User: The target is an anti-sigma factor antagonist from Micromonosporaceae, and the binder is a nanobody.

Target sequence: MPDEIVTNLDRDAGTTTVALQGEVDVLTVDQVRVALEEALAVRPREIVVELRDLSFIDSTGLGALIFGFQRARDAGIRFRLAHPSRPVHQILMLSGLLEVVEVTL

Starting design: EVQLVESGGGLVQPGRSLTLSCAASGFTVSIFNMGWYRQAPGKQRELVAAIISDETLYADSVKGRFTISRDNAKNSIYLQMNSLRPEDTALYYCAAFGVSRRGEQYWGQGTQVTVSS

A model of the two together, with the target as the first chain:
Amino acid sequence: MPDEIVTNLDRDAGTTTVALQGEVDVLTVDQVRVALEEALAVRPREIVVELRDLSFIDSTGLGALIFGFQRARDAGIRFRLAHPSRPVHQILMLSGLLEVVEVTL
Amino acid sequence: EVQLVESGGGLVQPGRSLTLSCAASGFTVSIFNMGWYRQAPGKQRELVAAIISDETLYADSVKGRFTISRDNAKNSIYLQMNSLRPEDTALYYCAAFGVSRRGEQYWGQGTQVTVSS
């Protein structure tokens, strides 16, 4: 069975949180895309992607985050990444994603 | 040996267009994060546009005016710059970033774009 990468899709006060854990790669990235599509469908005021328990993300995972960000922006929904580990933060920084997507440390 | 070679820079009047090219060798552009960055005199280098896993990302200052694209057959990326403004004046760099745990990054030497009357 594929590892479960999304631990929680939570709604609170107009904020929808997608919590990620483990490693996002080609084997798991579909779970992330589905969770982001579900979060967008709620039409919240804000989507937060919680990264505290995420140990690794590859290019397919970064693509999924960019997909979610662009759809949120087009819909007027605030989109931010929260609490990346040091290794994940470096991956996000080197990709250029942190230049345009809000991050909370 | 990895190389990124930019071309297409020059002096252009405001409102005009330029196309920058970046030819890559030593790796395949389709499997790396690829992007264009720029650095104006006295400023920090900033993202212009990137392609990450077939998704495109643009700085707010260029969105709607610039388009990044990739030609896998030529192992190259391009930056189409329309409606150029004096504030777009900068040295433009092609960059490639691996997302593996090795964290490779490669930079070209840059091509100058100057937008002036």

How does the nanobody sit on the target?

Expert: All structures and binding outcomes here come from a structure prediction model, not from measurements. Numbering runs sequentially along each chain, without an antibody scheme.

In the binder's CDR2, Ile52, Glu55 and Leu57 cover a largely nonpolar helical surface made of target Leu62, Gly63, Ile66, Leu97 and Val100, while binder Thr56 makes a backbone hydrogen bond to target Gln70. In CDR3, Phe97 rests on target Leu94, Val99 lies against target Asp58 and Ser59, and Arg101 meets target Phe56 and forms a salt bridge with target Glu23. From the framework, Leu47 touches target Gly96 and Glu99, and Lys63 sits beside the target's like-charged Arg73.

User: What happens in the first trial, with I52D and R101Y?

Expert: The pair is predicted to impair binding severely, so the start remains the current lead. No reliable pose emerges, leaving only the old contacts to reason from. Aspartate would put a charge against target Leu62 and Ile66, and tyrosine cannot keep the salt bridge to target Glu23. Either or both could be responsible.

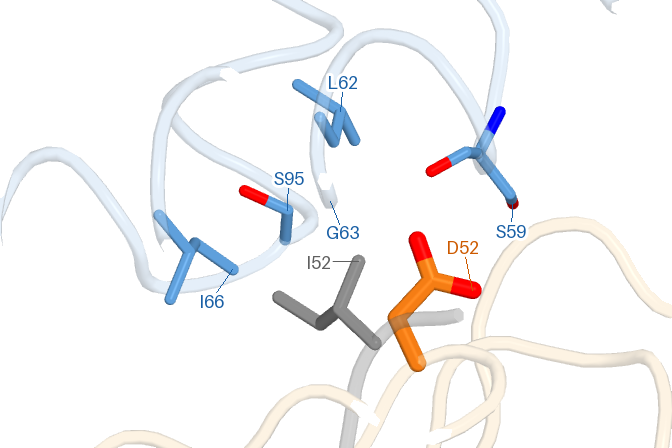
I52D laid onto the starting pose near target Ser59, Leu62 and Ile66, with the old side chain gray, the new one orange and target residues blue. Only one of the repeated predictions is pictured each time, with dashes for its possible hydrogen bonds; the text goes by what most predictions agree on, which may be fewer bonds.

User: What about E55Y?

Expert: Predicted binding is about the same, and the substitution is not kept. Tyrosine retains the contacts with target Gly63 and Ile66 and adds Phe67, while binder Val99 loses touch with target Asp58. The added aromatic contact brings no evident net benefit.

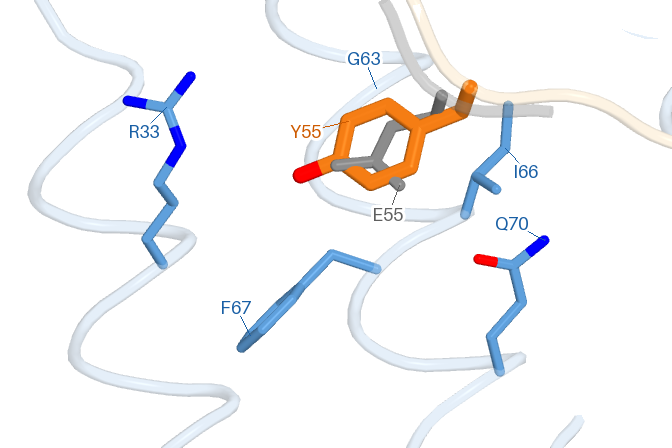
E55Y with target Gly63, Ile66 and Phe67.

User: How does G103I in CDR3 fare?

Expert: It is predicted to bind far more tightly and becomes the current lead. Glycine has no lasting contact, whereas isoleucine reaches target Leu94. Nearby, binder Val99 trades its packing against target Ser59 for a backbone-to-backbone hydrogen bond and also meets target Ile91. Binder Arg101 adds a salt bridge to target Asp25. The larger side chain probably both covers nonpolar surface and steadies the loop.

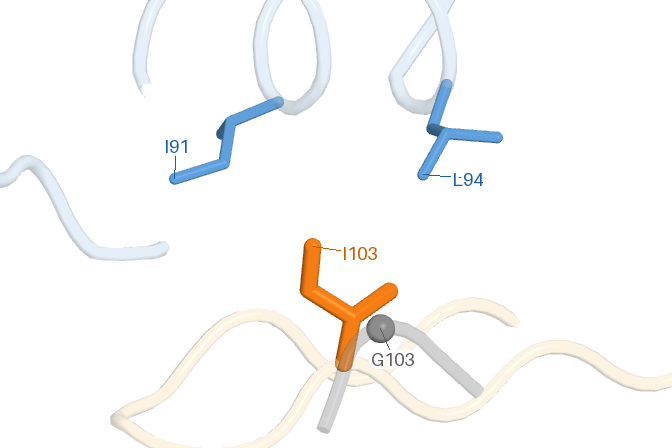
G103I with target Ile91 and Leu94.

User: And S100R?

Expert: The calculation shows no clear preference, so the current lead stays. Serine and arginine both only graze target Phe56. Binder Phe97 and Ile103 gain contacts, but Arg101 loses its salt bridges and Val99 its backbone hydrogen bond, changes that may offset each other.

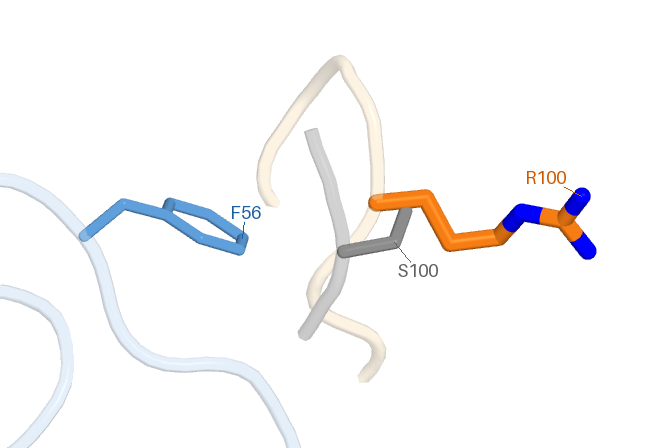
S100R with target Phe56.

User: What do G98E and S100N do together?

Expert: They come out ahead in the prediction, and both join the current lead. Glu98 makes a hydrogen bond to target Ser59 where glycine has no steady contact. Asn100 skims target Asp58 as well as Phe56, and binder Phe97 gains contact with target Ser95. The new bond or a less flexible loop could help, but this trial cannot separate the substitutions.

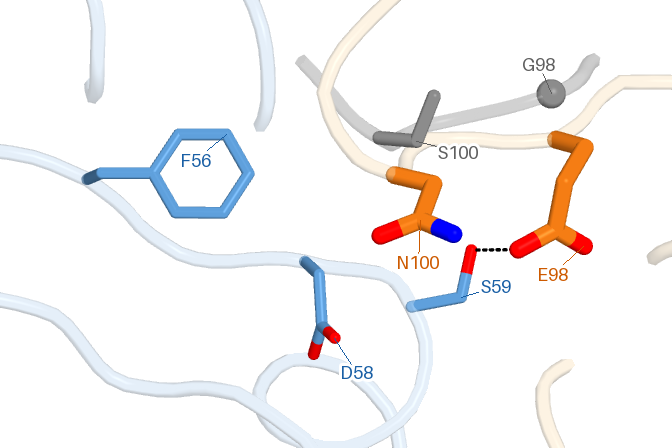
G98E and S100N with target Phe56, Asp58 and Ser59.

User: What if that glutamate changes, as in E98T?

Expert: The prediction is essentially level, and Glu98 stays. Threonine gives up the hydrogen bond to target Ser59 and only brushes target Leu94, which suggests that this bond is dispensable.

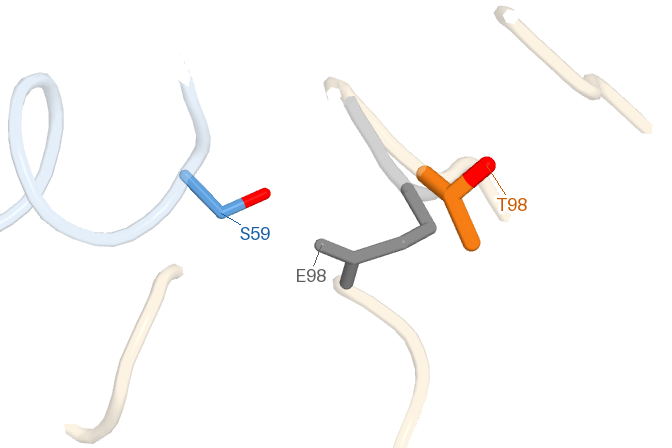
E98T with target Ser59.

User: How does F97M compare?

Expert: Predicted binding hardly moves, so Phe97 is retained. Methionine lies against target Leu94 and Ser95 as the ring does, so a flexible nonpolar chain seems an adequate replacement.

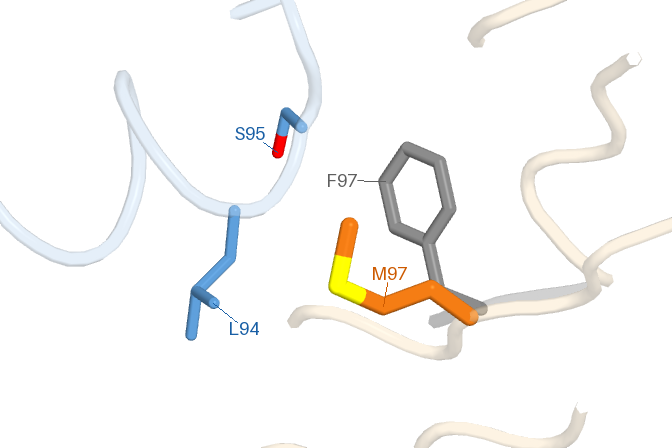
F97M with target Leu94 and Ser95.

User: What does N33T do in CDR1?

Expert: It is disfavored by the calculation and set aside. Binder Asn33 hydrogen-bonds to target Ser59, which threonine scarcely reaches. Binder Ile52 also loses contact with target Ser95, and binder Gln105 with target Leu94. The shorter, branched side chain probably cannot place its polar group where the amide sits.

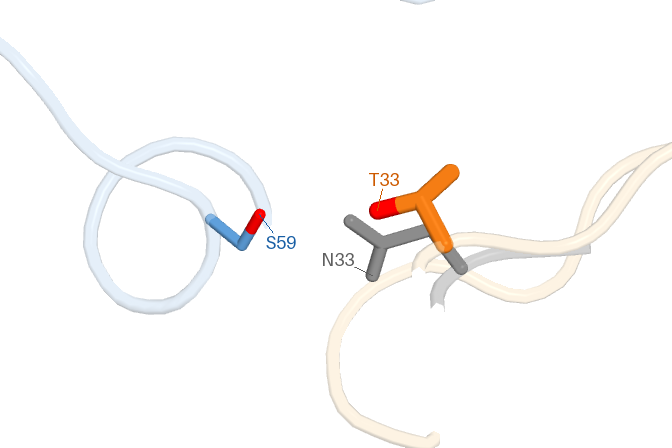
N33T with target Ser59.

User: And N33T combined with F97W?

Expert: This variant comes out far behind the current lead in the prediction. Binder positions 33 and 98 both lose their hydrogen bonds to target Ser59, and tryptophan touches target Ser95 but not Leu94. Since N33T alone costs less, tryptophan appears to add a penalty in this pairing, perhaps through its bulk.

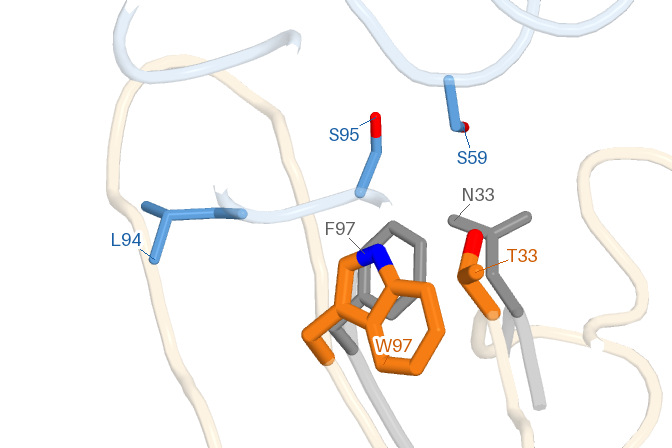
N33T and F97W with target Ser59, Leu94 and Ser95.

User: What comes of E55S with L57F in CDR2?

Expert: The variant is predicted to bind more weakly and is dropped. In the current lead, Glu55 forms a salt bridge with target Arg33 and lies along Gly63, Ile66 and Phe67. Serine hydrogen-bonds to the backbone of target Gly63 but reaches neither Arg33 nor Phe67. At binder position 57, phenylalanine exchanges target Phe69 for Gly96. The lost charge pair, the altered fit or both may be the cause.

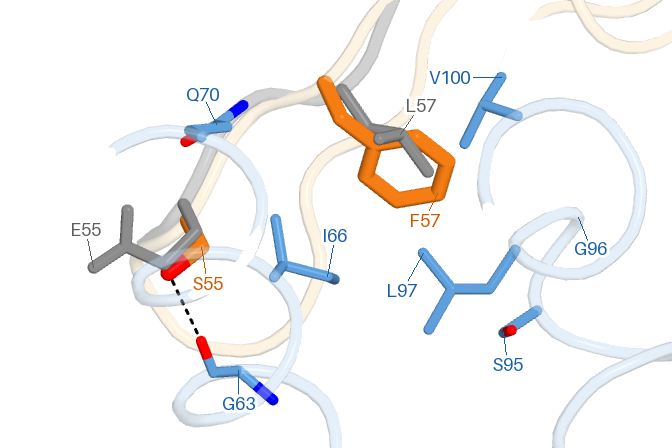
E55S and L57F with target Gly63, Ile66, Gly96, Leu97 and Val100.

User: What about Y58F?

Expert: It roughly ties with the current lead in the calculation and is not adopted. Either ring makes only glancing contact with target Val100, so the hydroxyl seems to matter little.

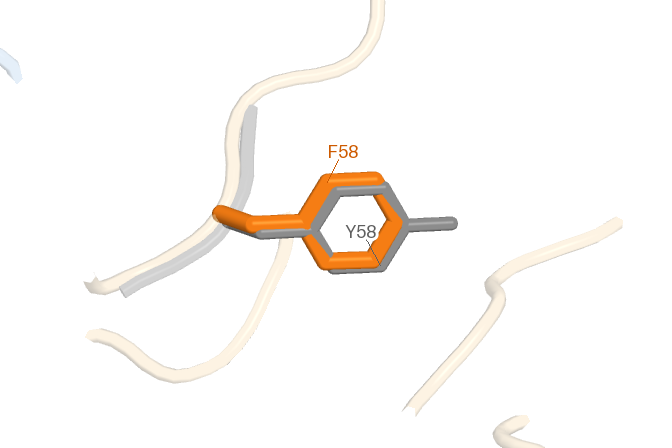
Y58F, with no target residue close enough to be drawn.

User: How does S53G fare?

Expert: It is predicted to impair binding, so Ser53 stays. Serine lightly touches target Ser59, Thr60 and Gly63, and glycine keeps no steady contact. Such faint contacts do not readily explain the loss, though glycine may loosen CDR2.

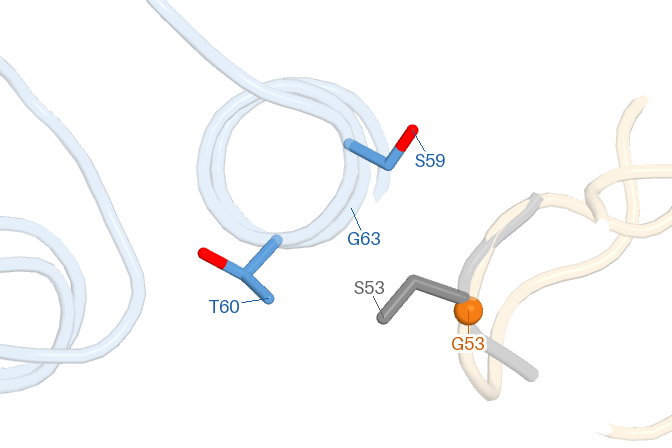
S53G with target Ser59, Thr60 and Gly63.

User: And S53G together with F97H?

Expert: The calculation strongly disfavors the pair, and neither is kept. Histidine still meets target Leu94 and Ser95 and adds a hydrogen bond to the Leu94 backbone. However, binder Gly53 only grazes target Ser59, and binder Glu98 and Val99 lose their hydrogen bonds to it. The drop exceeds that of S53G alone, suggesting that a polar ring suits this spot poorly, at least in this combination.

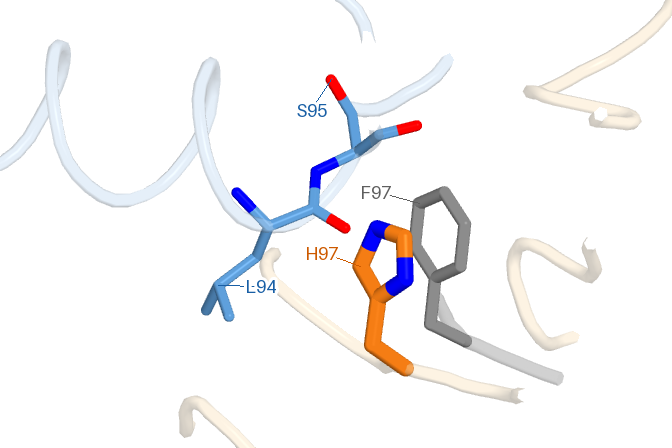
F97H with target Leu94 and Ser95.

User: What does F97L do?

Expert: It leaves predicted binding about where it is, and the current lead stands. Leucine keeps the contacts with target Leu94 and Ser95, as methionine does, so aromaticity seems unnecessary. Binder Glu98 loses its bond to target Ser59, again without apparent cost.

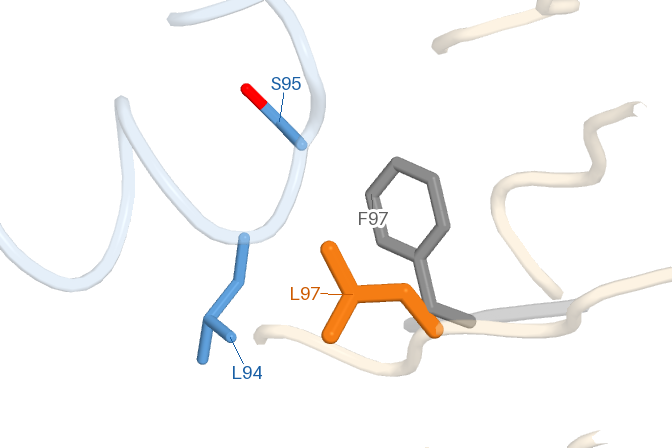
F97L with target Leu94 and Ser95.

User: How about Q105F?

Expert: This substitution is predicted to improve binding and enters the current lead. Both side chains touch target Leu94, but a nonpolar ring is plausibly a better partner for leucine than an amide. Binder Tyr37 now meets target Ser95 and hydrogen-bonds to its backbone. The gain comes even though binder Phe97 loses contact with target Leu94 and Ser95, and binder Glu46 approaches the target's like-charged Glu99.

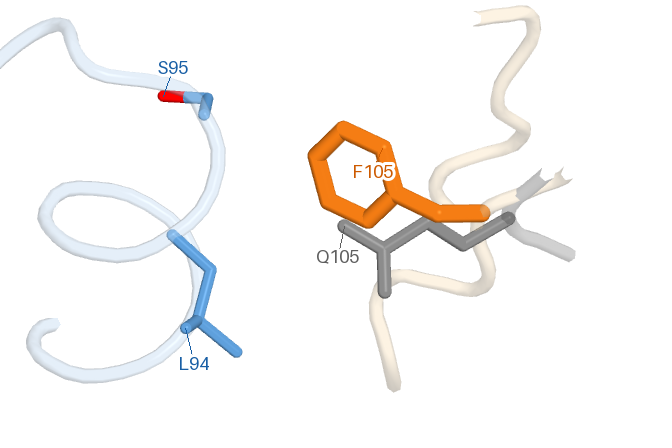
Q105F with target Leu94 and Ser95.

User: What is the effect of V99I?

Expert: There is no appreciable change in the prediction, so Val99 stays. Isoleucine keeps target Asp58 and Ile91, loses Leu62 and makes backbone hydrogen bonds with Ser59. The extra carbon seems to redistribute contacts without a net gain.

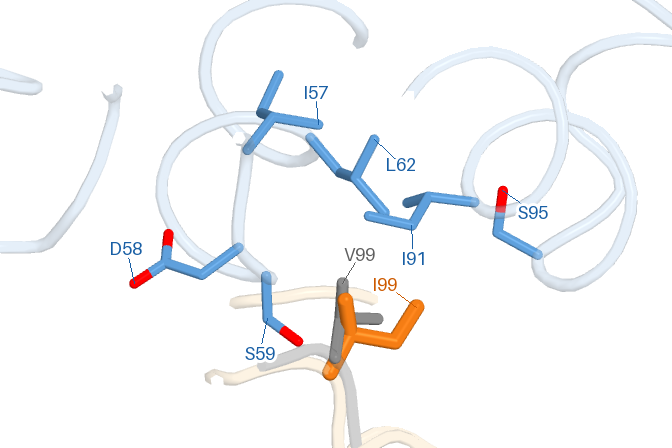
V99I with target Asp58, Ser59, Leu62 and Ile91.

User: And L57I?

Expert: It comes out about even in the prediction and is not carried forward. Both isomers contact target Ile66, Phe69, Leu97 and Val100, so this patch appears to accept either branching pattern.

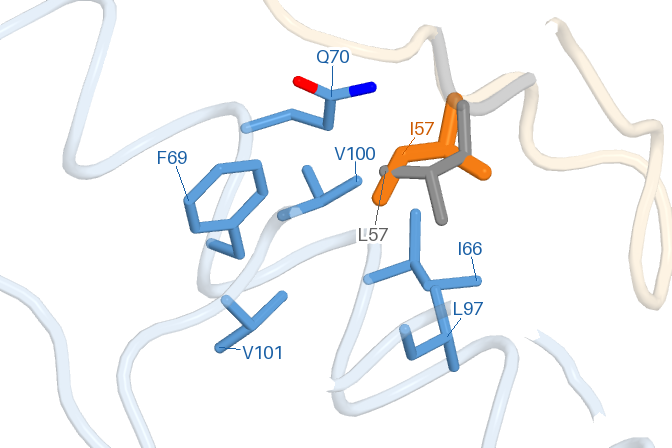
L57I with target Ile66, Phe69, Leu97 and Val100.

User: Which design is best overall?

Expert: The one carrying G98E, S100N, G103I and Q105F. It is predicted to bind far more tightly than the start, and its interface is modelled with confidence.

Its sequence: EVQLVESGGGLVQPGRSLTLSCAASGFTVSIFNMGWYRQAPGKQRELVAAIISDETLYADSVKGRFTISRDNAKNSIYLQMNSLRPEDTALYYCAAFEVNRRIEFYWGQGTQVTVSS

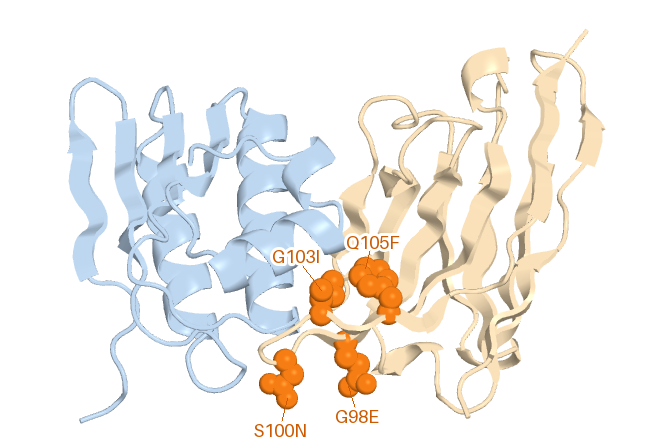
The whole final complex, with the target pale blue, the binder pale orange and the side chains that differ from the start as orange spheres.

User: What does this target want from a binder?

Expert: The predictions most clearly favor nonpolar side chains around target Leu94, supplied by binder Ile103 and Phe105. Before Phe105 is added, binder position 97 accepts phenylalanine, methionine or leucine. Near target Ser59, the predictions prefer asparagine to threonine at binder position 33 and serine to glycine at 53, while 98 and 100 appear more tolerant.

The favored design also places aliphatic side chains at binder positions 52 and 57 against the surface around target Ile66, and at 99 against target Ile91. Binder Glu55 pairs with target Arg33 and binder Arg101 with target Glu23, though no trial isolates the value of either salt bridge.

Besides N33T and S53G, the calculation disfavors I52D with R101Y, E55S with L57F, and tryptophan or histidine at binder position 97, each seen only in a pair. Overall, it favors covering the target's nonpolar patches while preserving the binder's polar contacts from Asn33 and Ser53.